# Substitutions in a minibinder against a DUF1127 domain-containing protein

Target, a DUF1127 domain-containing protein from Paracoccaceae (possibly one domain of it): MLDRIRALLDRWHQLKTVEQLTDRDLDDLGMTRAQIQAFVTMPADVPDRVARMAALFGIPEADLKANHADYLELLGTCAHCTERTACARLLHTSGARAQEATFCPNTPIYSDRARAA

Starting design, a 76-residue minibinder: NPRANRRAIESGVGLARLALFLAEQEVLNAAVIRSYMRRIDRYIERFKGVPGLRDHVDELREIFRRLDAVDRAMAQ

In silico complex, binder last:
Amino acid sequence: MLDRIRALLDRWHQLKTVEQLTDRDLDDLGMTRAQIQAFVTMPADVPDRVARMAALFGIPEADLKANHADYLELLGTCAHCTERTACARLLHTSGARAQEATFCPNTPIYSDRARAA
Amino acid sequence: NPRANRRAIESGVGLARLALFLAEQEVLNAAVIRSYMRRIDRYIERFKGVPGLRDHVDELREIFRRLDAVDRAMAQ
Repeated sequence: MLDRIRALLDRWHQLKTVEQLTDRDLDDLGMTRAQIQAFVTMPADVPDRVARMAALFGIPEADLKANHADYLELLGTCAHCTERTACARLLHTSGARAQEATFCPNTPIYSDRARAA
Repeated sequence: NPRANRRAIESGVGLARLALFLAEQEVLNAAVIRSYMRRIDRYIERFKGVPGLRDHVDELREIFRRLDAVDRAMAQ
């Protein structure tokens, strides 16, 4: 109980910090305010979900992270995704295939990275 | 000015906490991480020994160590 409350307070303080960032701070981070807000509020399972979806397309986690711009977009899109139930269902299916991921808004990036491999 | 010092280090701690969170999400490149480590080190040097700010400086030292660990992990 206390650990959850402490985590929520930390998240709230982080959001206050993000609101106070200057344009120079954002340039230095290489991120937009919206991207940082998405990361601060991101459900804890989003990075694992992205890694597992990318694996369906044959993309190793290391290759996924090597392109920071793509990785940031994947995380940000997944953090606001409304298809979480369909995604969870697919990822828990034995023998799930990339072709079954049509619901996923990140499919264009996953498909492009798979071809570049 | 004690109020200005407190306000400045509190702002620095907030930014440092955010930088660490983003670094641990693996969304910052190494150059950005090292830049923030240098910025944190300047805050530590500026405010070490200032009465009433020891806990803030100690937190900055901890954040520095954790950023260094992320930087080292990325270098492999």

## The site

The site is mostly helical. Target Val18, Leu21, Leu29, Met31, Ile36, Phe39 and Val40 form a hydrophobic surface, bordered by Gln14, Thr17, Met42 and the acidic Asp25 and Asp28. A later stretch of the target adds Lys65, His68, Tyr71 and Leu72. The binder meets the site with two helices and the loop between them.

All structures and outcomes here are computed predictions, and none has been checked by experiment. Each step makes substitutions in the best binder so far, the incumbent, and is compared with it.

## Helix 1 and the loop on the hydrophobic surface

Step 1. With Leu15Asn and Leu18Arg, the complex is predicted to form far less readily. In the incumbent, binder Leu18 rests against target Thr17, Val18, Leu21 and Ile36, while binder Leu15 only grazes target Thr17 and Leu21. The variant cannot be placed reliably. Putting a charge among these largely nonpolar side chains is a likely cause, though Asn15 may contribute. The starting design remains the incumbent.

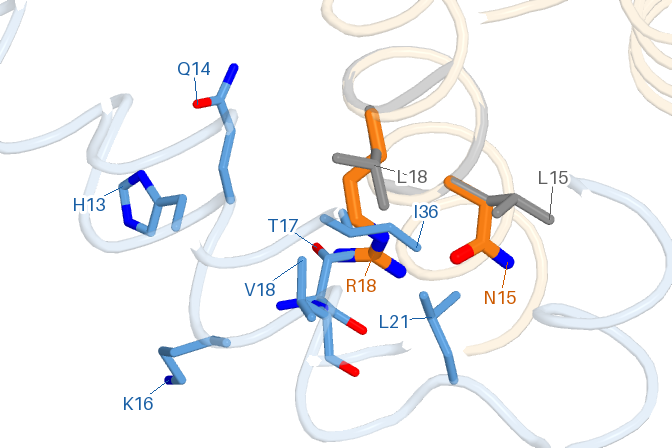
Leu18Arg and Leu15Asn overlaid on the incumbent's pose, with old side chains in gray, new ones in orange, and target residues including Thr17, Val18, Leu21 and Ile36 in blue. Dashes in these pictures mark polar contacts in a single prediction; the text counts only contacts that most of the models share.

Step 2. Leu22Asn with Leu28Asn seems to hurt predicted binding badly. Binder Leu22, on helix 1, sits among target Leu29, Met31, Ile36 and Phe39, and Leu28 in the binder loop also meets target Leu29. No dependable pose emerges for the variant. Asparagine is close to leucine in size, but its amide needs hydrogen-bond partners that this greasy patch probably cannot supply.

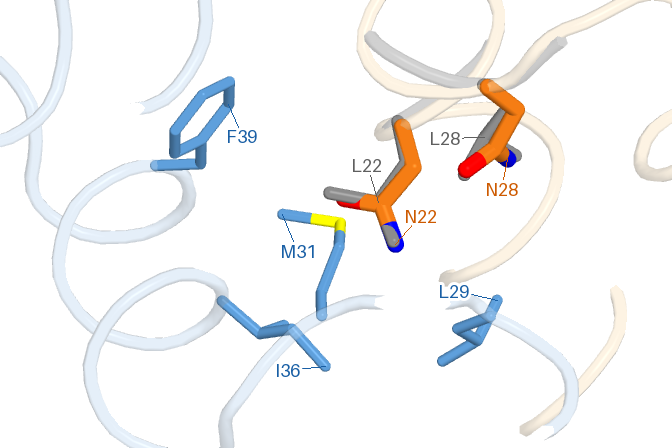
Leu22Asn and Leu28Asn overlaid on the incumbent's pose, with target Leu29, Met31, Ile36 and Phe39.

Step 3. The Leu15Tyr and Phe21Ile variant loses predicted affinity. The ring of binder Phe21, on helix 1, lies against target Gln14, Phe39 and Val40, whereas position 15 is peripheral. The variant's placement is uncertain. Isoleucine may cover the ring's footprint poorly, or tyrosine may crowd the edge, and the pair does not separate these explanations.

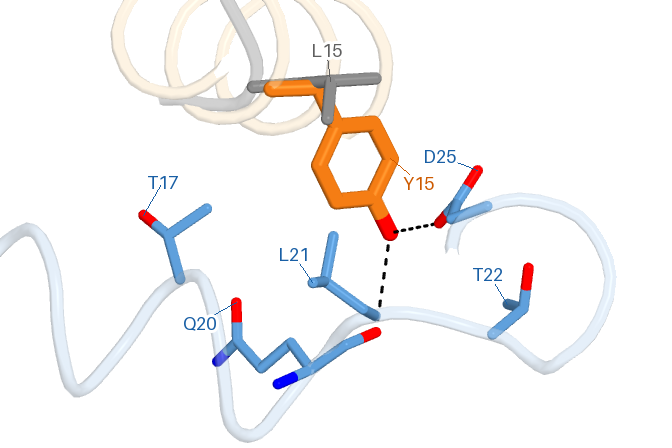
Leu15Tyr beside target Thr17, Gln20, Leu21, Thr22 and Asp25.

Step 4. For binding the target, Leu22Val alone is predicted to be detrimental. The leucine reaches target Leu29, Met31, Ile36 and Phe39, and with valine the binder has no well-defined pose. Valine is shorter, branches next to the backbone and is less suited to a helix, so hydrophobicity alone appears insufficient here.

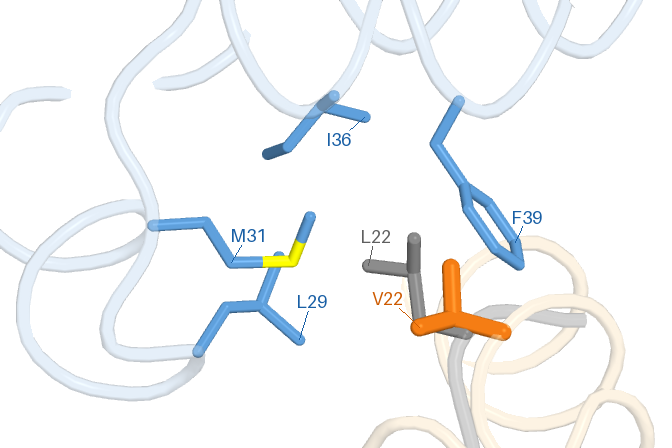
Leu22Val among target Leu29, Met31, Ile36 and Phe39.

Step 5. The Gln25Glu and Val27Trp variant is expected to bind less strongly. Val27 in the binder loop nestles among target Met31, Phe39, Tyr71 and Leu72, while binder Gln25, at the end of helix 1, skims target Met42, Pro47 and Tyr71. The new contacts cannot be assigned with confidence. Tryptophan may be too large for the valine's space, and glutamate may be uncomfortable beside nonpolar residues.

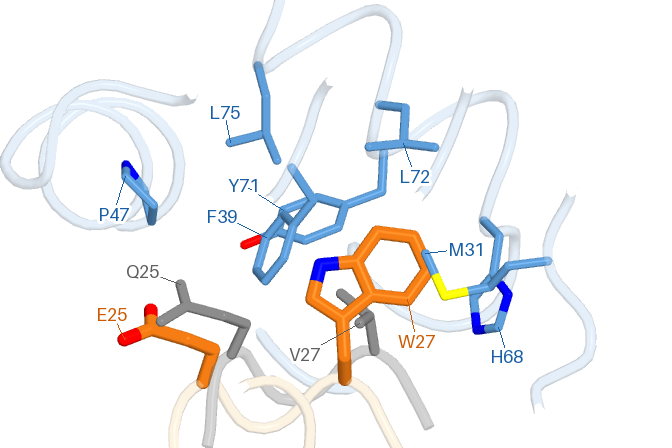
Val27Trp and Gln25Glu with target Met31, Phe39, Pro47, His68, Tyr71, Leu72 and Leu75.

Step 6. With Leu18Val and Phe21Gln, the modelled complex forms about as readily. Binder Val18 holds on to target Thr17 and Val18 but no longer reaches Leu21 or Ile36. Binder Gln21 gives up target Phe39, stays against Val40, and hydrogen-bonds to Gln14 and the Val40 backbone. These polar bonds may offset the lost packing.

Contacts also shift nearby. Binder Gln25 settles against target Met42, binder Val27 trades target Tyr71 for a backbone hydrogen bond to His68, and binder Glu26 loses its packing with target Lys65 and nears the like-charged Glu61. Neither substitution is carried forward.

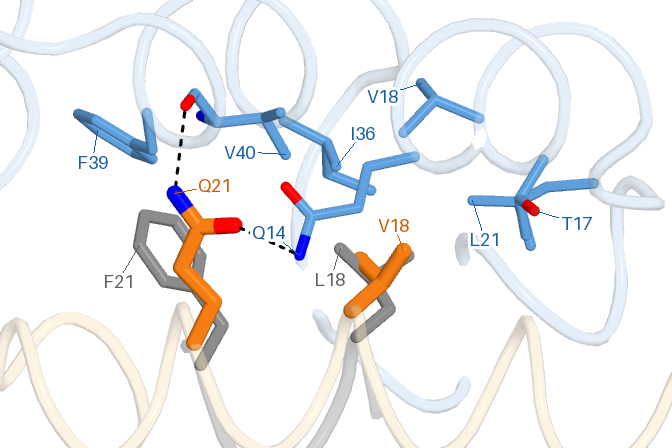
Leu18Val and Phe21Gln with target Gln14, Thr17, Val18, Leu21, Ile36, Phe39 and Val40.

## The rim of the site

Step 7. Asn29Arg with Ser35Arg seems to help predicted binding greatly. In the binder loop, Asn29 hardly reaches target His68, whereas Arg29 lies against it. On helix 2, Ser35 has no lasting partner, whereas Arg35 meets target Asp28. Binder Val27 gains a backbone hydrogen bond to target His68, although packing is lost between binder Leu22 and target Leu29 and Met31, and between binder Glu26 and target Lys65.

Arginine's length probably spans gaps that the shorter residues leave open, and its charge suits the acidic surroundings of target Asp28. The gain belongs to the pair, and both substitutions enter the new incumbent.

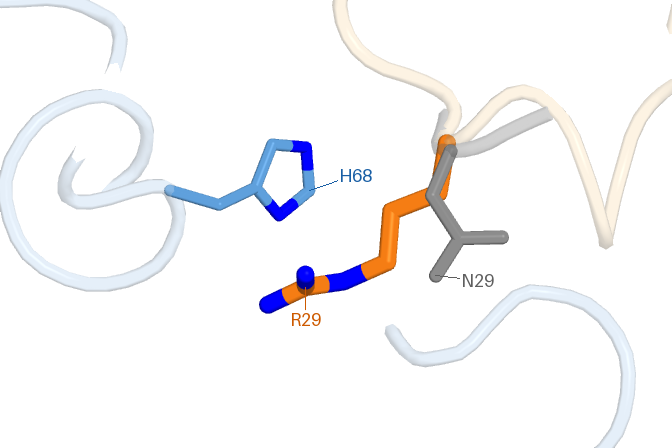
Asn29Arg next to target His68.

Step 8. The Ser11Arg and Glu26Gly variant loses computed affinity. Binder Ser11, on helix 1, has no steady partner, and Arg11 forms a salt bridge with target Asp25. In the loop, Gly26 gives up the glutamate's salt bridge with target Lys65 and merely brushes Tyr71. The new charge pair apparently does not repay that loss or the added flexibility of glycine. The incumbent stands.

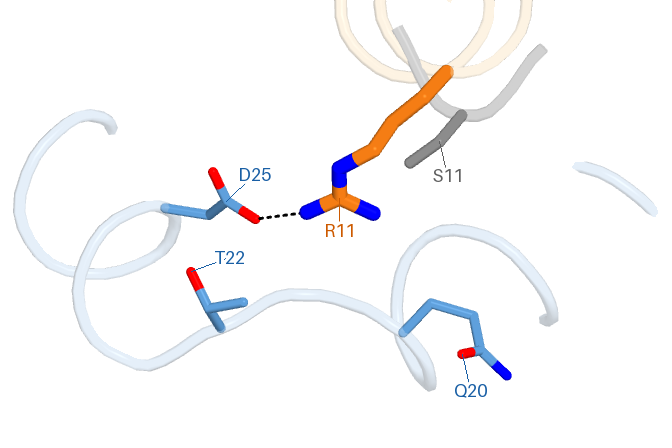
Ser11Arg near target Gln20, Thr22 and Asp25.

Step 9. As far as predicted binding goes, Gln25Leu is beneficial. Binder Gln25 makes only glancing contact with target Met42, while Leu25 sits firmly against it. A nonpolar, helix-favoring side chain is plausibly a better neighbor for methionine than an amide is. As the only change, this substitution takes the credit, and it joins Arg29 and Arg35 in the incumbent.

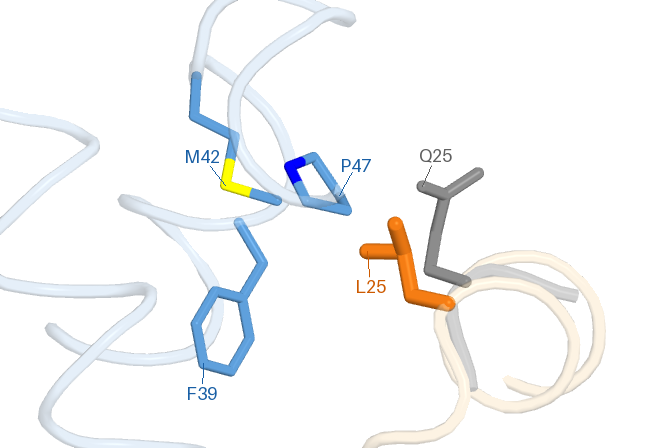
Gln25Leu with target Phe39, Met42 and Pro47.

## The loop and helix 2

Step 10. The Glu26Gly and Val32Ala variant is expected to bind about as strongly. Binder Gly26 loses the packing and salt bridge with target Lys65 and only skims His68 and Tyr71. On helix 2, Ala32 still meets target Leu29, as the valine does. Meanwhile binder Leu25 gains contact with target Pro47 and a backbone hydrogen bond to Tyr71, and binder Leu28 closes on target Leu29. This adjustment may compensate for the missing bridge. The incumbent is unchanged.

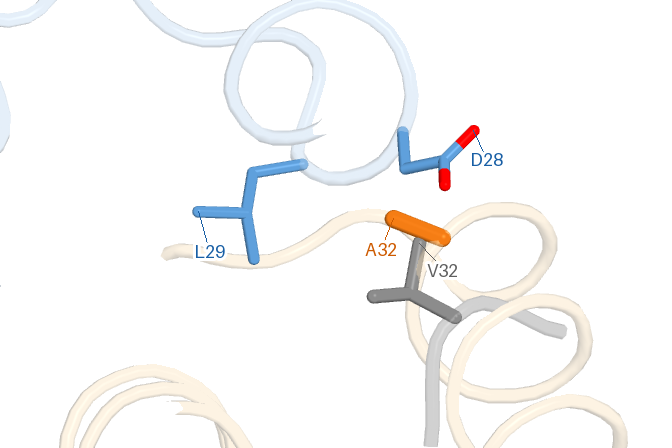
Val32Ala beside target Asp28 and Leu29.

Step 11. With Tyr36Met, the complex is predicted to form about as readily. Binder Tyr36, on helix 2, leans on target Leu29, and Met36 keeps that contact while also reaching Asp28. Target Asp28 additionally gains packing from binder Arg35 and a salt bridge from binder Arg39. The additions bring no clear benefit, but a flexible nonpolar chain seems able to stand in for the ring. The incumbent keeps Tyr36.

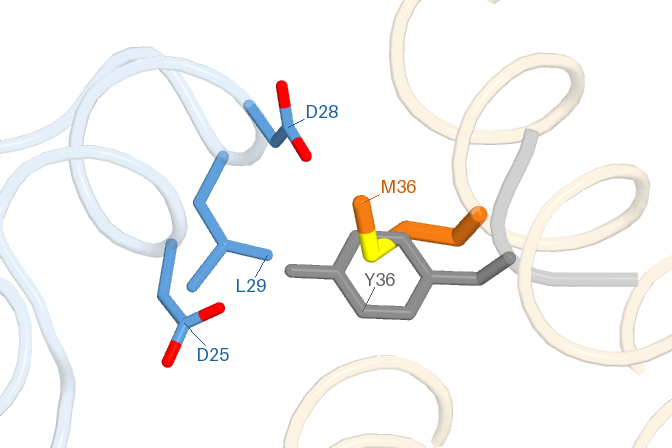
Tyr36Met with target Asp25, Asp28 and Leu29.

## Polar neighbors of helix 1 and the loop

Step 12. Phe21His with Glu26Gly seems to hurt modelled binding. Binder His21 stays against target Gln14 and Val40 and hydrogen-bonds to Gln14, but loses Phe39. Binder Gly26 again lets go of target Lys65. Similar losses are tolerated separately in steps 6 and 10, so the cost may come from combining them or from histidine's particular fit.

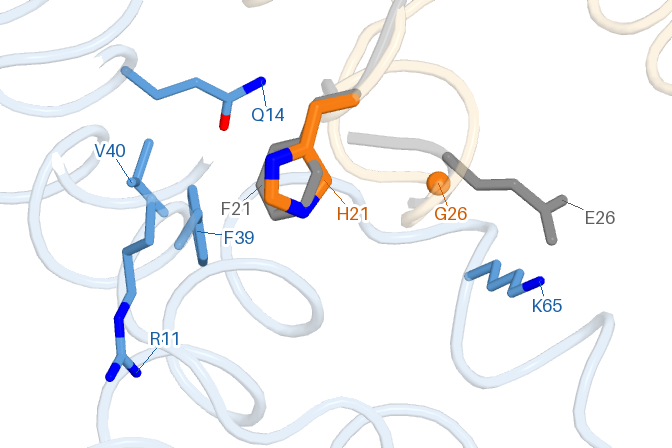
Phe21His and Glu26Gly with target Arg11, Gln14, Phe39, Val40 and Lys65.

Step 13. The Glu26Lys variant loses predicted affinity. Binder Lys26 still lies along target Lys65 and also contacts Tyr71, but the salt bridge gives way to neighboring positive charges. Repulsion is the likely reason, which would explain why reversing the charge has a cost when removing it can be tolerated.

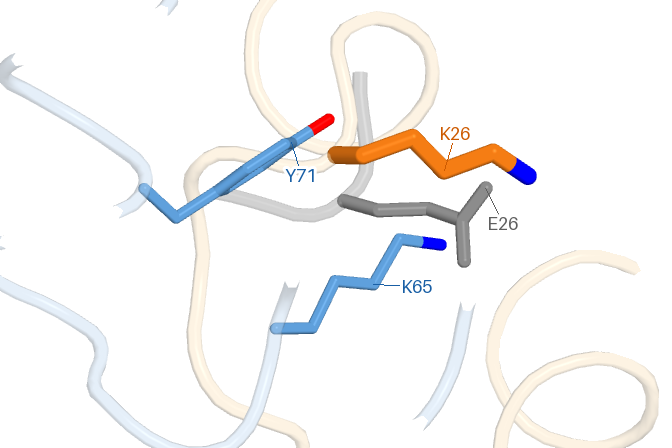
Glu26Lys next to target Lys65 and Tyr71.

Step 14. For binding the target, Ser11Arg alone is predicted to be neutral. The serine makes no stable contact, and the arginine only grazes target Gln20. Its salt bridge with target Asp25 from step 8 does not recur, so that pairing is probably incidental. The loss in step 8 thus seems to involve Glu26Gly, although the incumbent has changed in between. Binder Ser11 stays.

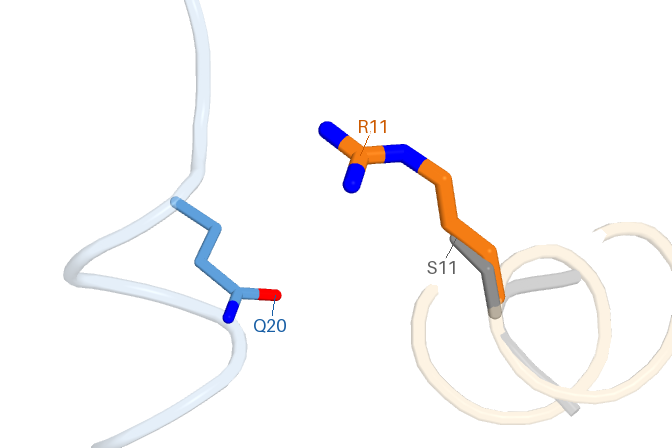
Ser11Arg beside target Gln20.

## Packing across both helices

Step 15. The Phe21Val and Arg35Trp variant is expected to bind less strongly. Binder Val21 retains just a faint contact with target Gln14 and loses Phe39 and Val40. Binder Trp35 rests against target Asp28, but without the hydrogen bond that Arg35 makes to that residue's backbone in the incumbent. Either loss could account for the outcome.

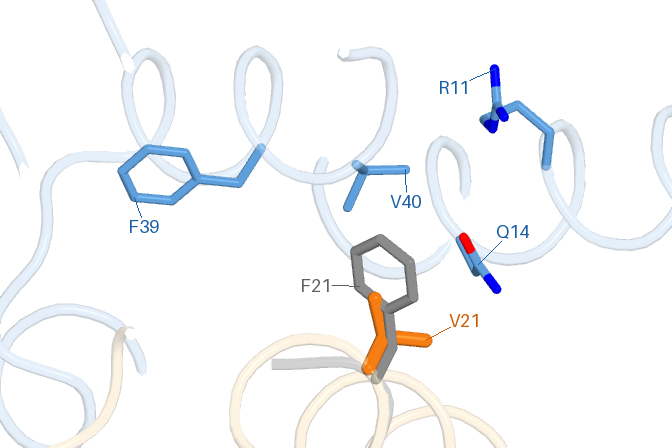
Phe21Val with target Arg11, Gln14, Phe39 and Val40.

Step 16. With Leu18Ala and Arg29Lys, the modelled complex forms far less readily. In the incumbent, binder Leu18 covers target Thr17, Val18, Leu21 and Ile36, and binder Arg29 lies against target His68. The variant finds no convincing pose. Alanine probably leaves unfilled a space that valine partly occupies in step 6. Lysine keeps the charge but lacks arginine's flat end group, so it may add to the loss.

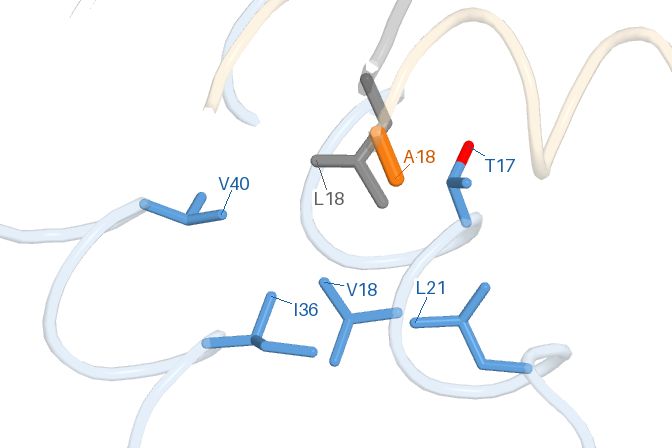
Leu18Ala among target Thr17, Val18, Leu21, Ile36 and Val40.

Step 17. Phe21Val with Leu22Met seems to hurt predicted binding severely. Binder Val21 again falls short of target Phe39 and Val40. Binder Met22 keeps the leucine's contacts with target Ile36 and Phe39 and adds Met31. The missing ring is a likely contributor, but the contacts do not explain why the drop exceeds that of step 15.

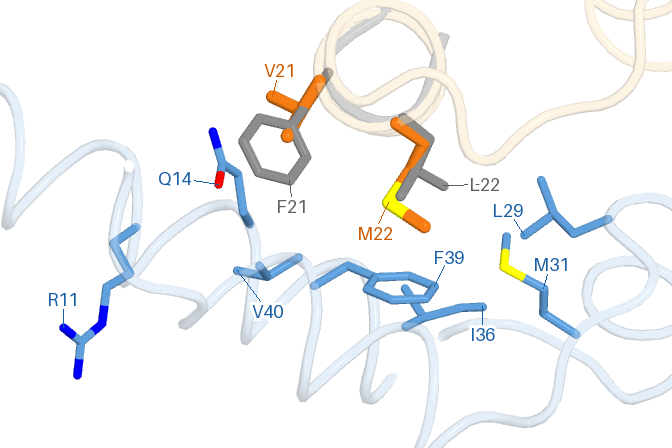
Leu22Met and Phe21Val with target Gln14, Leu29, Met31, Ile36, Phe39 and Val40.

Step 18. The Leu28His and Tyr36Ile variant loses computed affinity. Binder Leu28 lightly touches target Leu29, Met31 and His68, and His28 makes firmer contact with Leu29. Binder Ile36 keeps the tyrosine's contact with target Leu29 and adds Asp28. Binder Leu15 also reaches target Asp25 and Leu29, and binder Arg35 settles against target Asp28. These added contacts do not explain the loss, which may reflect histidine's polarity or isoleucine's branching within a helix.

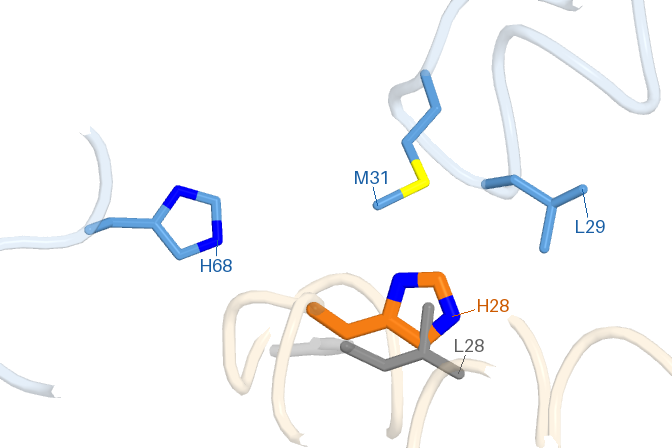
Leu28His with target Leu29, Met31 and His68.

## The whole interface

The best design is the incumbent from step 9, carrying Gln25Leu, Asn29Arg and Ser35Arg. It is predicted to bind far better than the start, and its interface is modelled with confidence.

Its sequence is: NPRANRRAIESGVGLARLALFLAELEVLRAAVIRRYMRRIDRYIERFKGVPGLRDHVDELREIFRRLDAVDRAMAQ

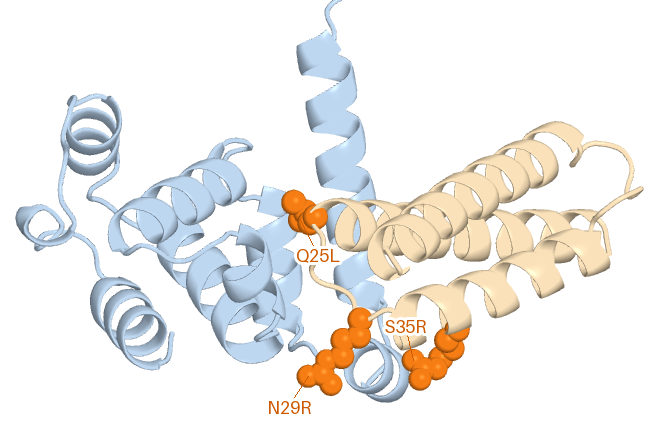
The whole final complex, with the target in pale blue, the binder in pale orange and the side chains that differ from the start as orange spheres.

The predictions favor a closely fitted hydrophobic center. Binder Leu18, Phe21, Leu22 and Val27 cover the surface around target Val18, Ile36 and Phe39, and binder Leu25 extends this to target Met42. Of the replacements for binder Phe21, only the hydrogen-bonding glutamine, paired with Leu18Val, holds level. On helix 2, positions 32 and 36 offer nonpolar surface to target Leu29 with some latitude, since Ala32 and Met36 each appear in neutral variants.

At the rim, the predictions favor reach and complementary charge. Binder Arg29 and Arg35, supported as a pair, meet target His68 and Asp28. Binder Glu26 pairs with target Lys65, and binder Arg39, which is never varied, with target Asp25.

The clearest binder residues to avoid, each isolated by a single substitution, are valine at 22 and lysine at 26. Paired substitutions also argue against arginine or alanine at 18, valine or isoleucine at 21, polar residues at 22 and 28, and a bulky ring at 27.